Designing a minibinder against a YqcC family protein

A phenylalanine on a long loop, with a proline beside it, marks this site on a YqcC family protein from Cellvibrionaceae. Around it lie aromatic helical residues and scattered charges. No binding data were collected, and every structure and effect described here is a computed prediction.

Target sequence: MNKQRAAIAVLLFKLETELRELQLWQNQPPSKEALASTQPFCLDTLELHQWLQFVFIKRISQLLDSGGALPNRCDITPYAEEYWPSSDSSFESLLSCLRQLDAAFVDNG

Starting binder: QSALEAQWEIAQNPAAFEAFVRQMYRKIRRHRSRSSSRSRSSSSSSEEEEEDEEEEAALERMRERALQMLLFELEFLLLSL

Backbone model:
Amino acid sequence: MNKQRAAIAVLLFKLETELRELQLWQNQPPSKEALASTQPFCLDTLELHQWLQFVFIKRISQLLDSGGALPNRCDITPYAEEYWPSSDSSFESLLSCLRQLDAAFVDNG
Amino acid sequence: QSALEAQWEIAQNPAAFEAFVRQMYRKIRRHRSRSSSRSRSSSSSSEEEEEDEEEEAALERMRERALQMLLFELEFLLLSL
């Protein structure tokens, strides 16, 4: 088991947990049309927490499960820090998790 | 048009890139304003100036990181093929 891949898997589980704690994890998926967006981060059709749940977590989990290559970097934090301002301490744990995820993808283990 | 082709165009075209940055800002502003529907501010022109300054600062912060975020999303799409 690759150390980087194991750390990312743990962080994905923590990300799901953080989204659930904030009541941002939803049972009903977005429409097929929303998920078919051609825009970065599905900016036109999804909120950031929906993109995290239905696109990011899903895709990275699939790559981990298949043994496929992971991205060389992850850059979610700049968007997330504007979307969830750090002045609201309720998002502090979620933002910390996303920063750890961004850092984990640059680790050349 | 595929997501890969659309996002590659954004990376190459300065006008499309600026539109992406502004679209992201609008998404953020709409999200944050939901909790601030009862915004209490002075009814003077100074409120408009503060909003313009905040918008420009936010756009600049996003512009500084937007290319890296777009390149991440492009790599993400390529790995999903």
């Amino acid at each position: 088991m690759n150390k980087q891949r194991a750390a990312i898997a743990v962080l994905l589980f923590k990300l799901e947990t953080e989204l659930r704690e904030l009541q941002l994890w939803q049972n009903q998926p977005p429409s097929k049309e929303a998920l078919a967006s051609t825009q970065p981060f599905c900016l036109d059709t999804l909120e950031l927490h929906q993109w995290l749940q239905f696109v990011f977590i899903k895709r990275i989990s699939q790559l981990l499960d298949s043994g496929g290559a992971l991205p060389n970097r992850c850059d979610i934090t700049p968007y997330a820090e504007e979307y969830w301002p750090s002045s609201d301490s309720s998002f502090e744990s979620l933002l910390s998790c996303l920063r750890q995820l961004d850092a984990a993808f640059v680790d050349n283990g | 048009q595929s997501a890969l082709e659309a996002q590659w165009e954004i990376a190459q075209n300065p006008a499309a890139f600026e539109a992406f940055v502004r679209q992201m800002y609008r998404k953020i502003r709409r999200h944050r304003s939901r909790s601030s529907s009862r915004s209490r501010s002075s009814s003077s022109s100074s409120e408009e100036e503060e909003e313009d300054e905040e918008e420009e600062a936010a756009l600049e912060r996003m512009r500084e990181r937007a290319l890296q975020m777009l390149l991440f999303e492009l790599e993400f799409l390529l790995l999903s093929l």

The binder has 81 residues and meets the target with three helices. Each trial alters the incumbent, the best design so far, and is compared with it. Changes always refer to the binder.

Trial 1 combines I10W and R61N. Ile10, in the first helix, packs on the target's Pro40, and Arg61, in the third, forms a salt bridge with its Glu82. Together the changes are predicted to weaken binding greatly. The tryptophan spreads over target residues Thr38 to Pro40, while the asparagine only grazes Glu82. Extra bulk against the loop, the lost charge pair or both may be responsible.

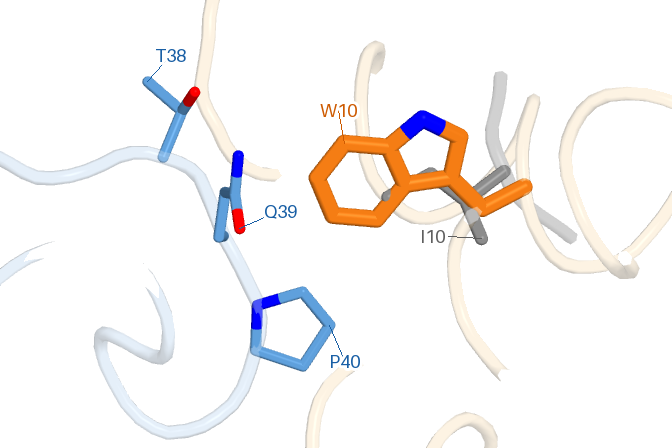
I10W beside target Thr38, Gln39 and Pro40, with the old side chain gray, the new one orange and target residues blue. Throughout, dashed lines are the polar contacts of just the one model drawn; the text follows the consensus of the predictions, so the two can differ.

Trial 2 pairs R61N with E75R. Besides Arg61's salt bridge, this involves Glu75, in the third helix, which packs on the target's Pro71 and hydrogen-bonds to its Asn72. So altered, the binder is expected to bind less readily. Both new side chains make only faint contact, although binder Arg32 picks up a salt bridge to Glu82. Placing an arginine near the target's Arg73 may add repulsion, but the two changes cannot be separated.

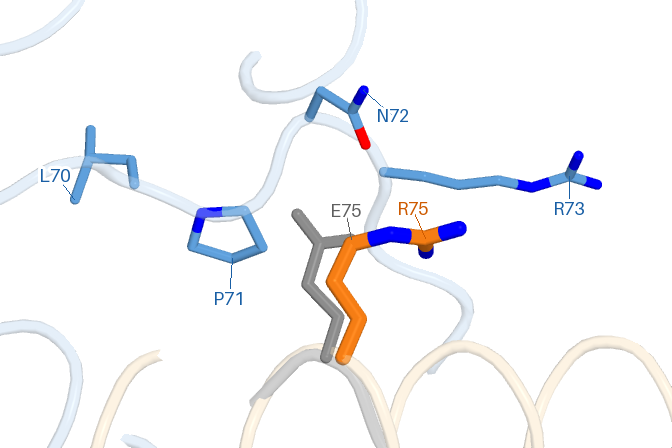
E75R with target Leu70, Pro71, Asn72 and Arg73.

Trial 3 makes K27M and F72M. Lys27, in the second helix, hydrogen-bonds to the target backbone at Leu43 and Leu46 and pairs with Glu47. Phe72, in the third, lies against target Phe41, Trp51, Phe56 and residues 73 to 76. Following these changes, the binder is predicted to bind less tightly. Met27 keeps only the packing on Leu43, and Met72 does not reach Trp51 or Phe56. Losing the lysine's polar bonds is a plausible cause, though it is not tested alone.

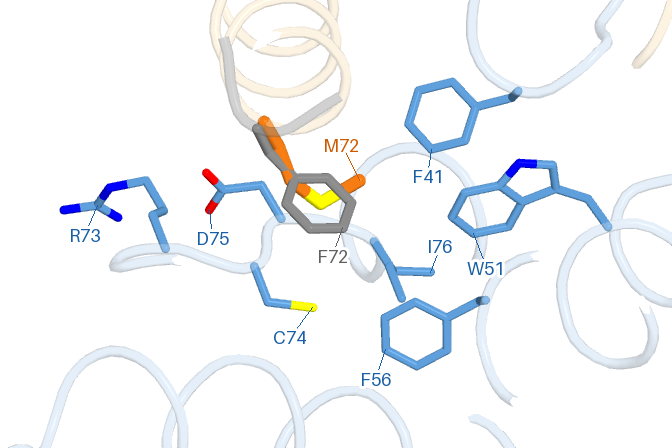
F72M among target Phe41, Trp51, Phe56 and Arg73 to Ile76.

Trial 4 is Q1Y, at the binder's N-terminus, where glutamine brushes the target's Thr38. The substitution reduces predicted affinity. Tyrosine finds no lasting contact, and the contacts do not explain the decline.

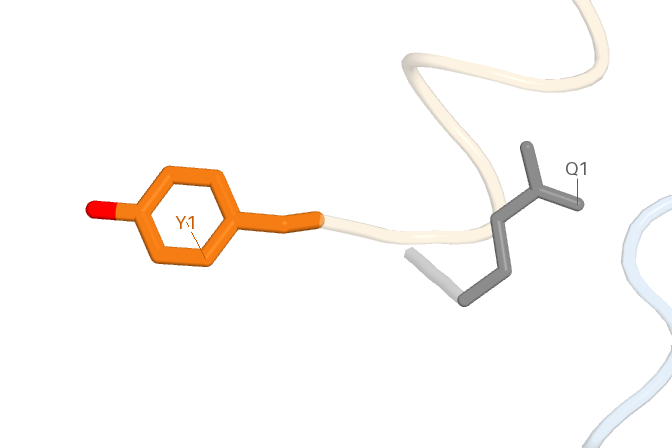
Q1Y, with the old binder laid onto the new pose and no target residue near enough to draw.

Trial 5 is H31F. His31, in the second helix, packs on the target's Tyr83 and hydrogen-bonds to its side chain and backbone. Here modelled binding deteriorates. Phenylalanine packs on Tyr83 and neighboring Trp84 but cannot make those bonds, and binder Lys27 loses its salt bridge to Glu47. The added packing apparently fails to repay the polar losses.

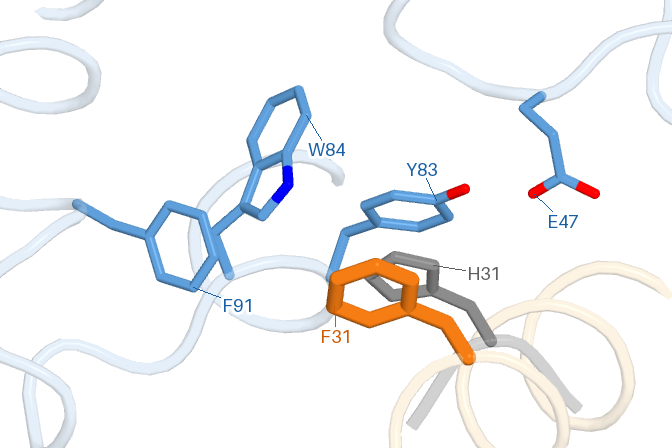
H31F with target Glu47, Tyr83, Trp84 and Phe91.

Trial 6 is F72G, removing the ring that lies against the target's Phe41, Trp51 and Phe56. F72G improves predicted binding and enters the incumbent. Glycine scarcely touches target Arg73, but the binder's Glu73 gives up its hydrogen bond to the Phe41 backbone, packs on Phe41 and Trp51, and forms a salt bridge with Arg59. The ring may have been crowding its neighbor out of this position. Met72 also allowed that salt bridge, though without the new packing and alongside K27M.

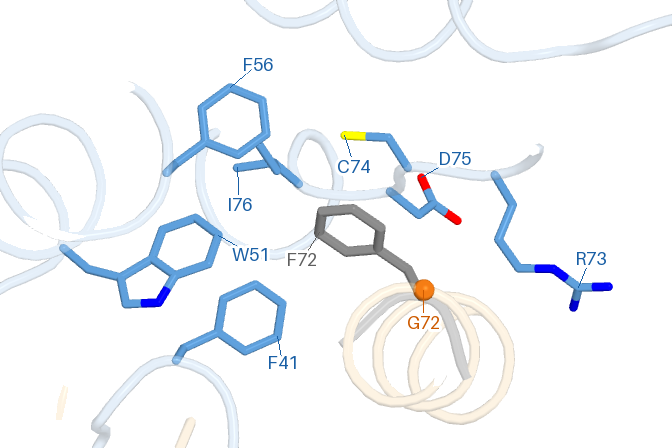
F72G among target Phe41, Trp51, Phe56 and Arg73 to Ile76.

Trial 7 combines R61I and G72D. Arg61 pairs with the target's Glu82, and Gly72 just reaches its Arg73. The resulting binder is expected to bind less readily. Isoleucine loses hold of the target. Aspartate gains a salt bridge to target Arg73 but sits near the like charge of Asp75, and binder Glu73 loses its packing on Phe41 and Trp51. Refilling position 72 may undo the glycine's benefit, although Arg61's loss could also account for the result.

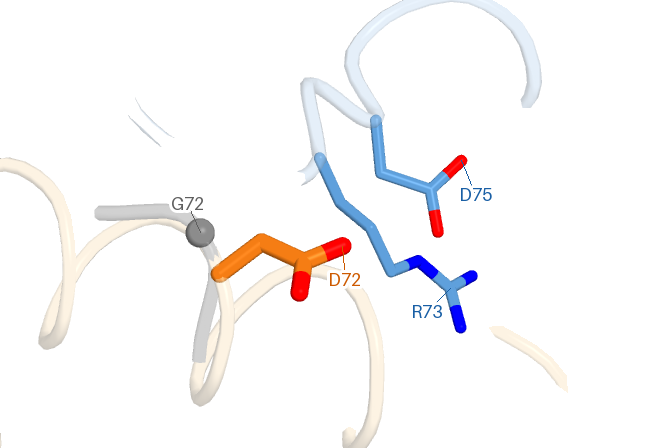
G72D with target Arg73 and Asp75.

Trial 8 is R34H, in the second helix, where the incumbent's arginine forms a salt bridge with the target's Glu47. Following R34H, the binder is predicted to bind about as tightly as the incumbent, which stays in place. Histidine makes no stable contact. The bridge seems dispensable, perhaps because binder Lys27 can also serve Glu47.

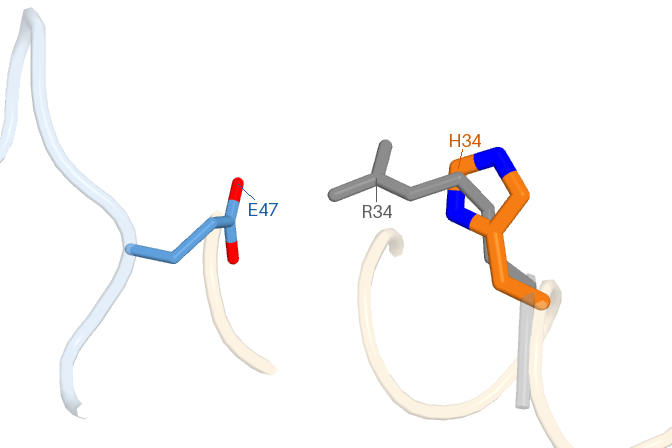
R34H with target Glu47.

Trial 9 makes I28V and M62L. Ile28, in the second helix, packs on the target's Tyr79, Glu82 and Tyr83, while Met62, in the third, has no consistent contact. The substitutions enhance predicted affinity, and both are carried forward. Valine keeps the same partners and leucine now packs on Glu82. Binder Arg32 gains a salt bridge to Glu82, and Phe20 reaches target Phe41. The helices may settle more snugly, but neither change can take the credit alone.

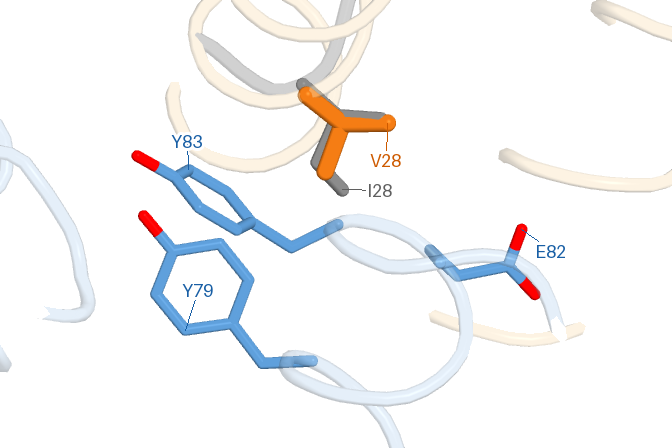
I28V with target Tyr79, Glu82 and Tyr83.

Trial 10 is E75M. In the incumbent, Glu75 packs on the target's Pro71 and Asn72, hydrogen-bonds to the Asn72 backbone and pairs with Arg73. Modelled binding holds steady, and the change is not kept. Methionine retains only the Pro71 packing. Either the polar bonds are worth little or a greasier contact offsets them.

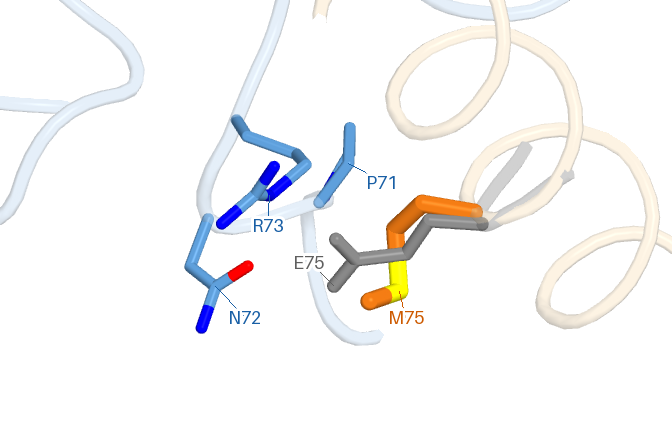
E75M with target Pro71, Asn72 and Arg73.

Trial 11 combines A6V and M24L. Ala6, in the first helix, grazes the target's Thr38, and Met24, in the second, packs on its Leu43 and Tyr79. The pair has no clear effect on predicted binding and is set aside. Valine packs on Thr38 and leucine keeps methionine's partners, as suits a nonpolar residue of similar size. Binder Phe76 trades target Phe56 and Pro71 for Leu63.

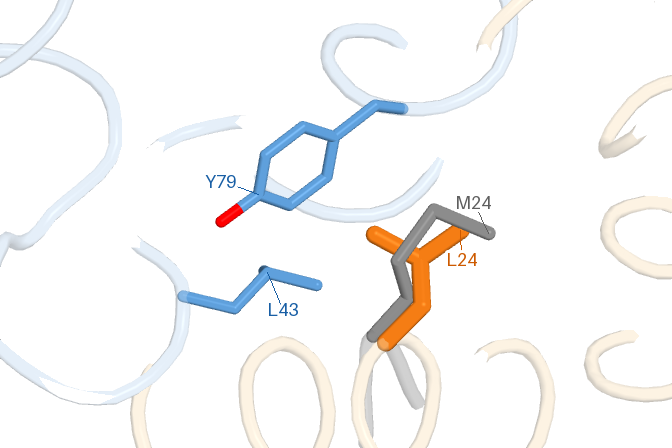
M24L with target Leu43 and Tyr79.

Trial 12 makes M24W and R34G, replacing the methionine on the target's Leu43 and Tyr79 and the arginine paired with its Glu47. This binder is expected to bind less readily. Tryptophan adds target Pro78 and glycine makes no steady contact, while binder Phe20, Gln23 and Val28 each lose some packing. Since R34H lost the same salt bridge harmlessly, the bulky ring may be prying the helix away, or glycine may be destabilizing it.

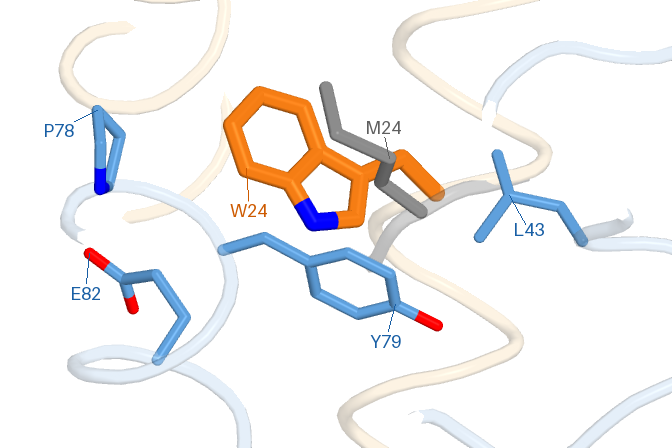
M24W with target Leu43, Pro78, Tyr79 and Glu82.

Trial 13 is Q68D, in the third helix, where glutamine lightly touches the target's Arg73 and Asp75. Following Q68D, predicted binding is about as tight as the incumbent's, so glutamine stays. Aspartate lies near the like charge of Asp75, but this position may be too peripheral for that to matter.

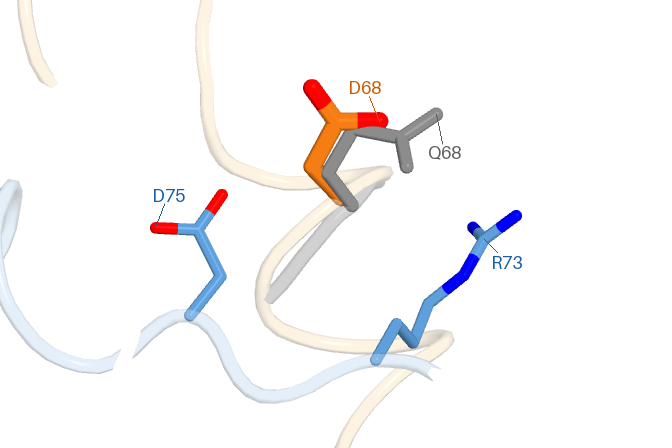
Q68D with target Arg73 and Asp75.

Trial 14 is A6R, at the alanine that grazes the target's Thr38. The substitution is roughly neutral for predicted affinity and is not retained. Arginine packs on Thr38 without finding a charged partner, while binder Gln7 slips off target Gln39. There appears to be room here but little to gain.

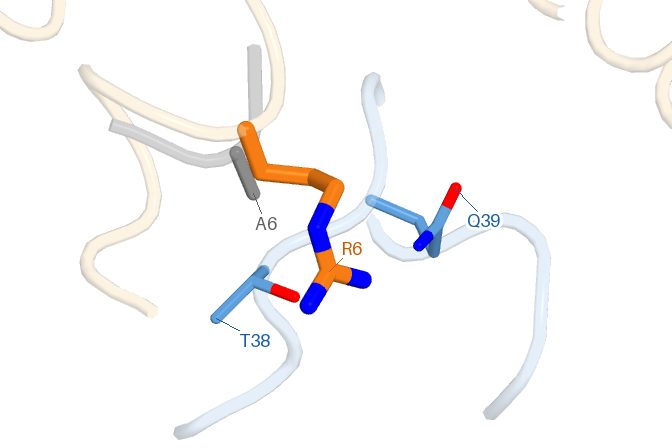
A6R with target Thr38 and Gln39.

Trial 15 pairs A6V with F20W. Ala6 skims the target's Thr38, and Phe20, in the second helix, packs on its Pro40, Phe41 and Leu43. Modelled binding holds steady, leaving the incumbent unchanged. Valine again meets Thr38. Tryptophan keeps Pro40 and Phe41 but loses Leu43, while binder Met24 and Glu73 gain contacts on the same loop, so gains and losses probably balance.

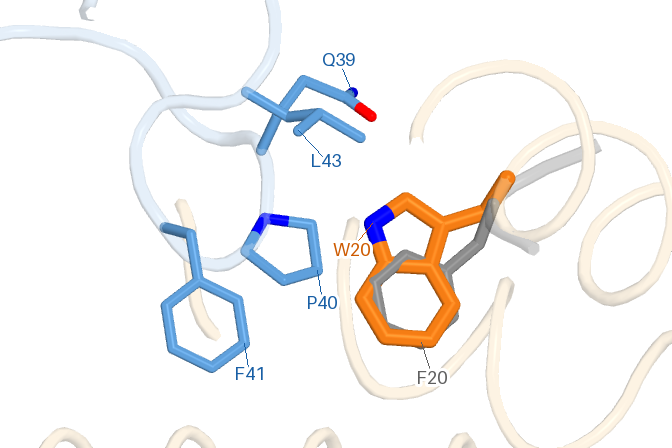
F20W with target Gln39, Pro40, Phe41 and Leu43.

Trial 16 is Q68M, again at the glutamine near the target's Arg73 and Asp75. Q68M has no appreciable effect on predicted binding and is not adopted. Methionine packs on Arg73 as binder Leu71 loses that contact, which looks like an even exchange.

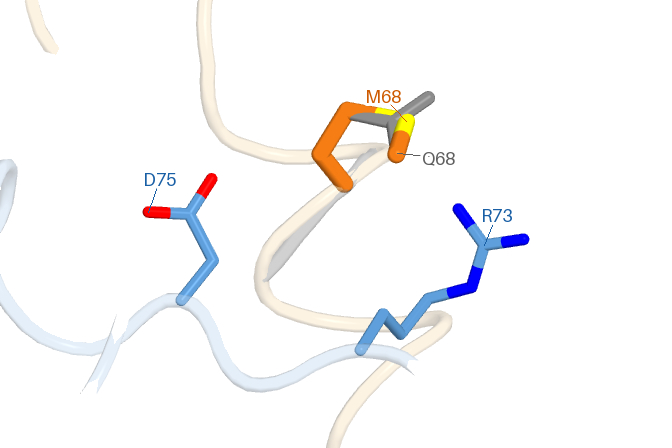
Q68M with target Arg73 and Asp75.

The best design comes from trial 9 and carries I28V, M62L and F72G. It is predicted to bind better than the start, with a confidently modelled interface.

Final binder: QSALEAQWEIAQNPAAFEAFVRQMYRKVRRHRSRSSSRSRSSSSSSEEEEEDEEEEAALERLRERALQMLLGELEFLLLSL

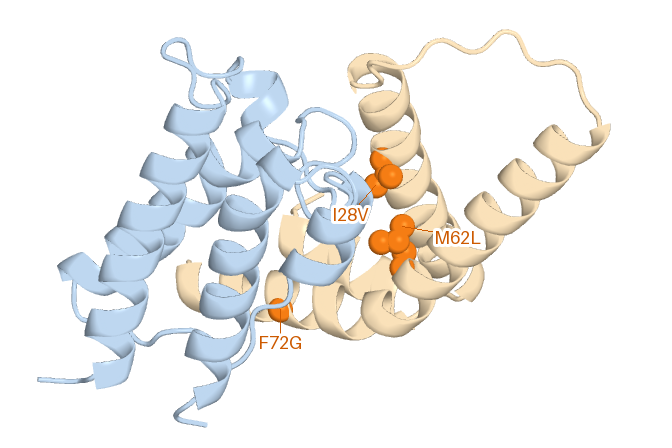
The final complex, with the target pale blue, the binder pale orange and the side chains that differ from the start as orange spheres.

For this target, the predictions favor nonpolar cover over Pro40, Phe41, Leu43 and Tyr79, supplied by binder Ile10, an aromatic at 20, a medium-sized chain at 24 and Met69. Val28 and Leu62 work as a pair near target Glu82. Binder Phe76 and Leu79 cover the patch around target Phe56, Ile60 and Pro71, though neither is varied. Glycine is favored at binder position 72, apparently leaving Glu73 room to reach target Trp51 and Arg59.

The predictions also favor keeping the binder's polar anchors: Lys27 for target Glu47 and the nearby backbone, His31 for Tyr83, and Arg61 with Arg32 for Glu82. Every design lacking Lys27 or Arg61 fares worse, though always with a second change present. Binder positions 6, 34 and 68 tolerate some variation, as does 75 with methionine. Tyr1 and Phe31 are best avoided, and Trp10, Trp24, Gly34, Asp72 and Arg75 are suspect because each appears only in a pair with weaker predicted binding.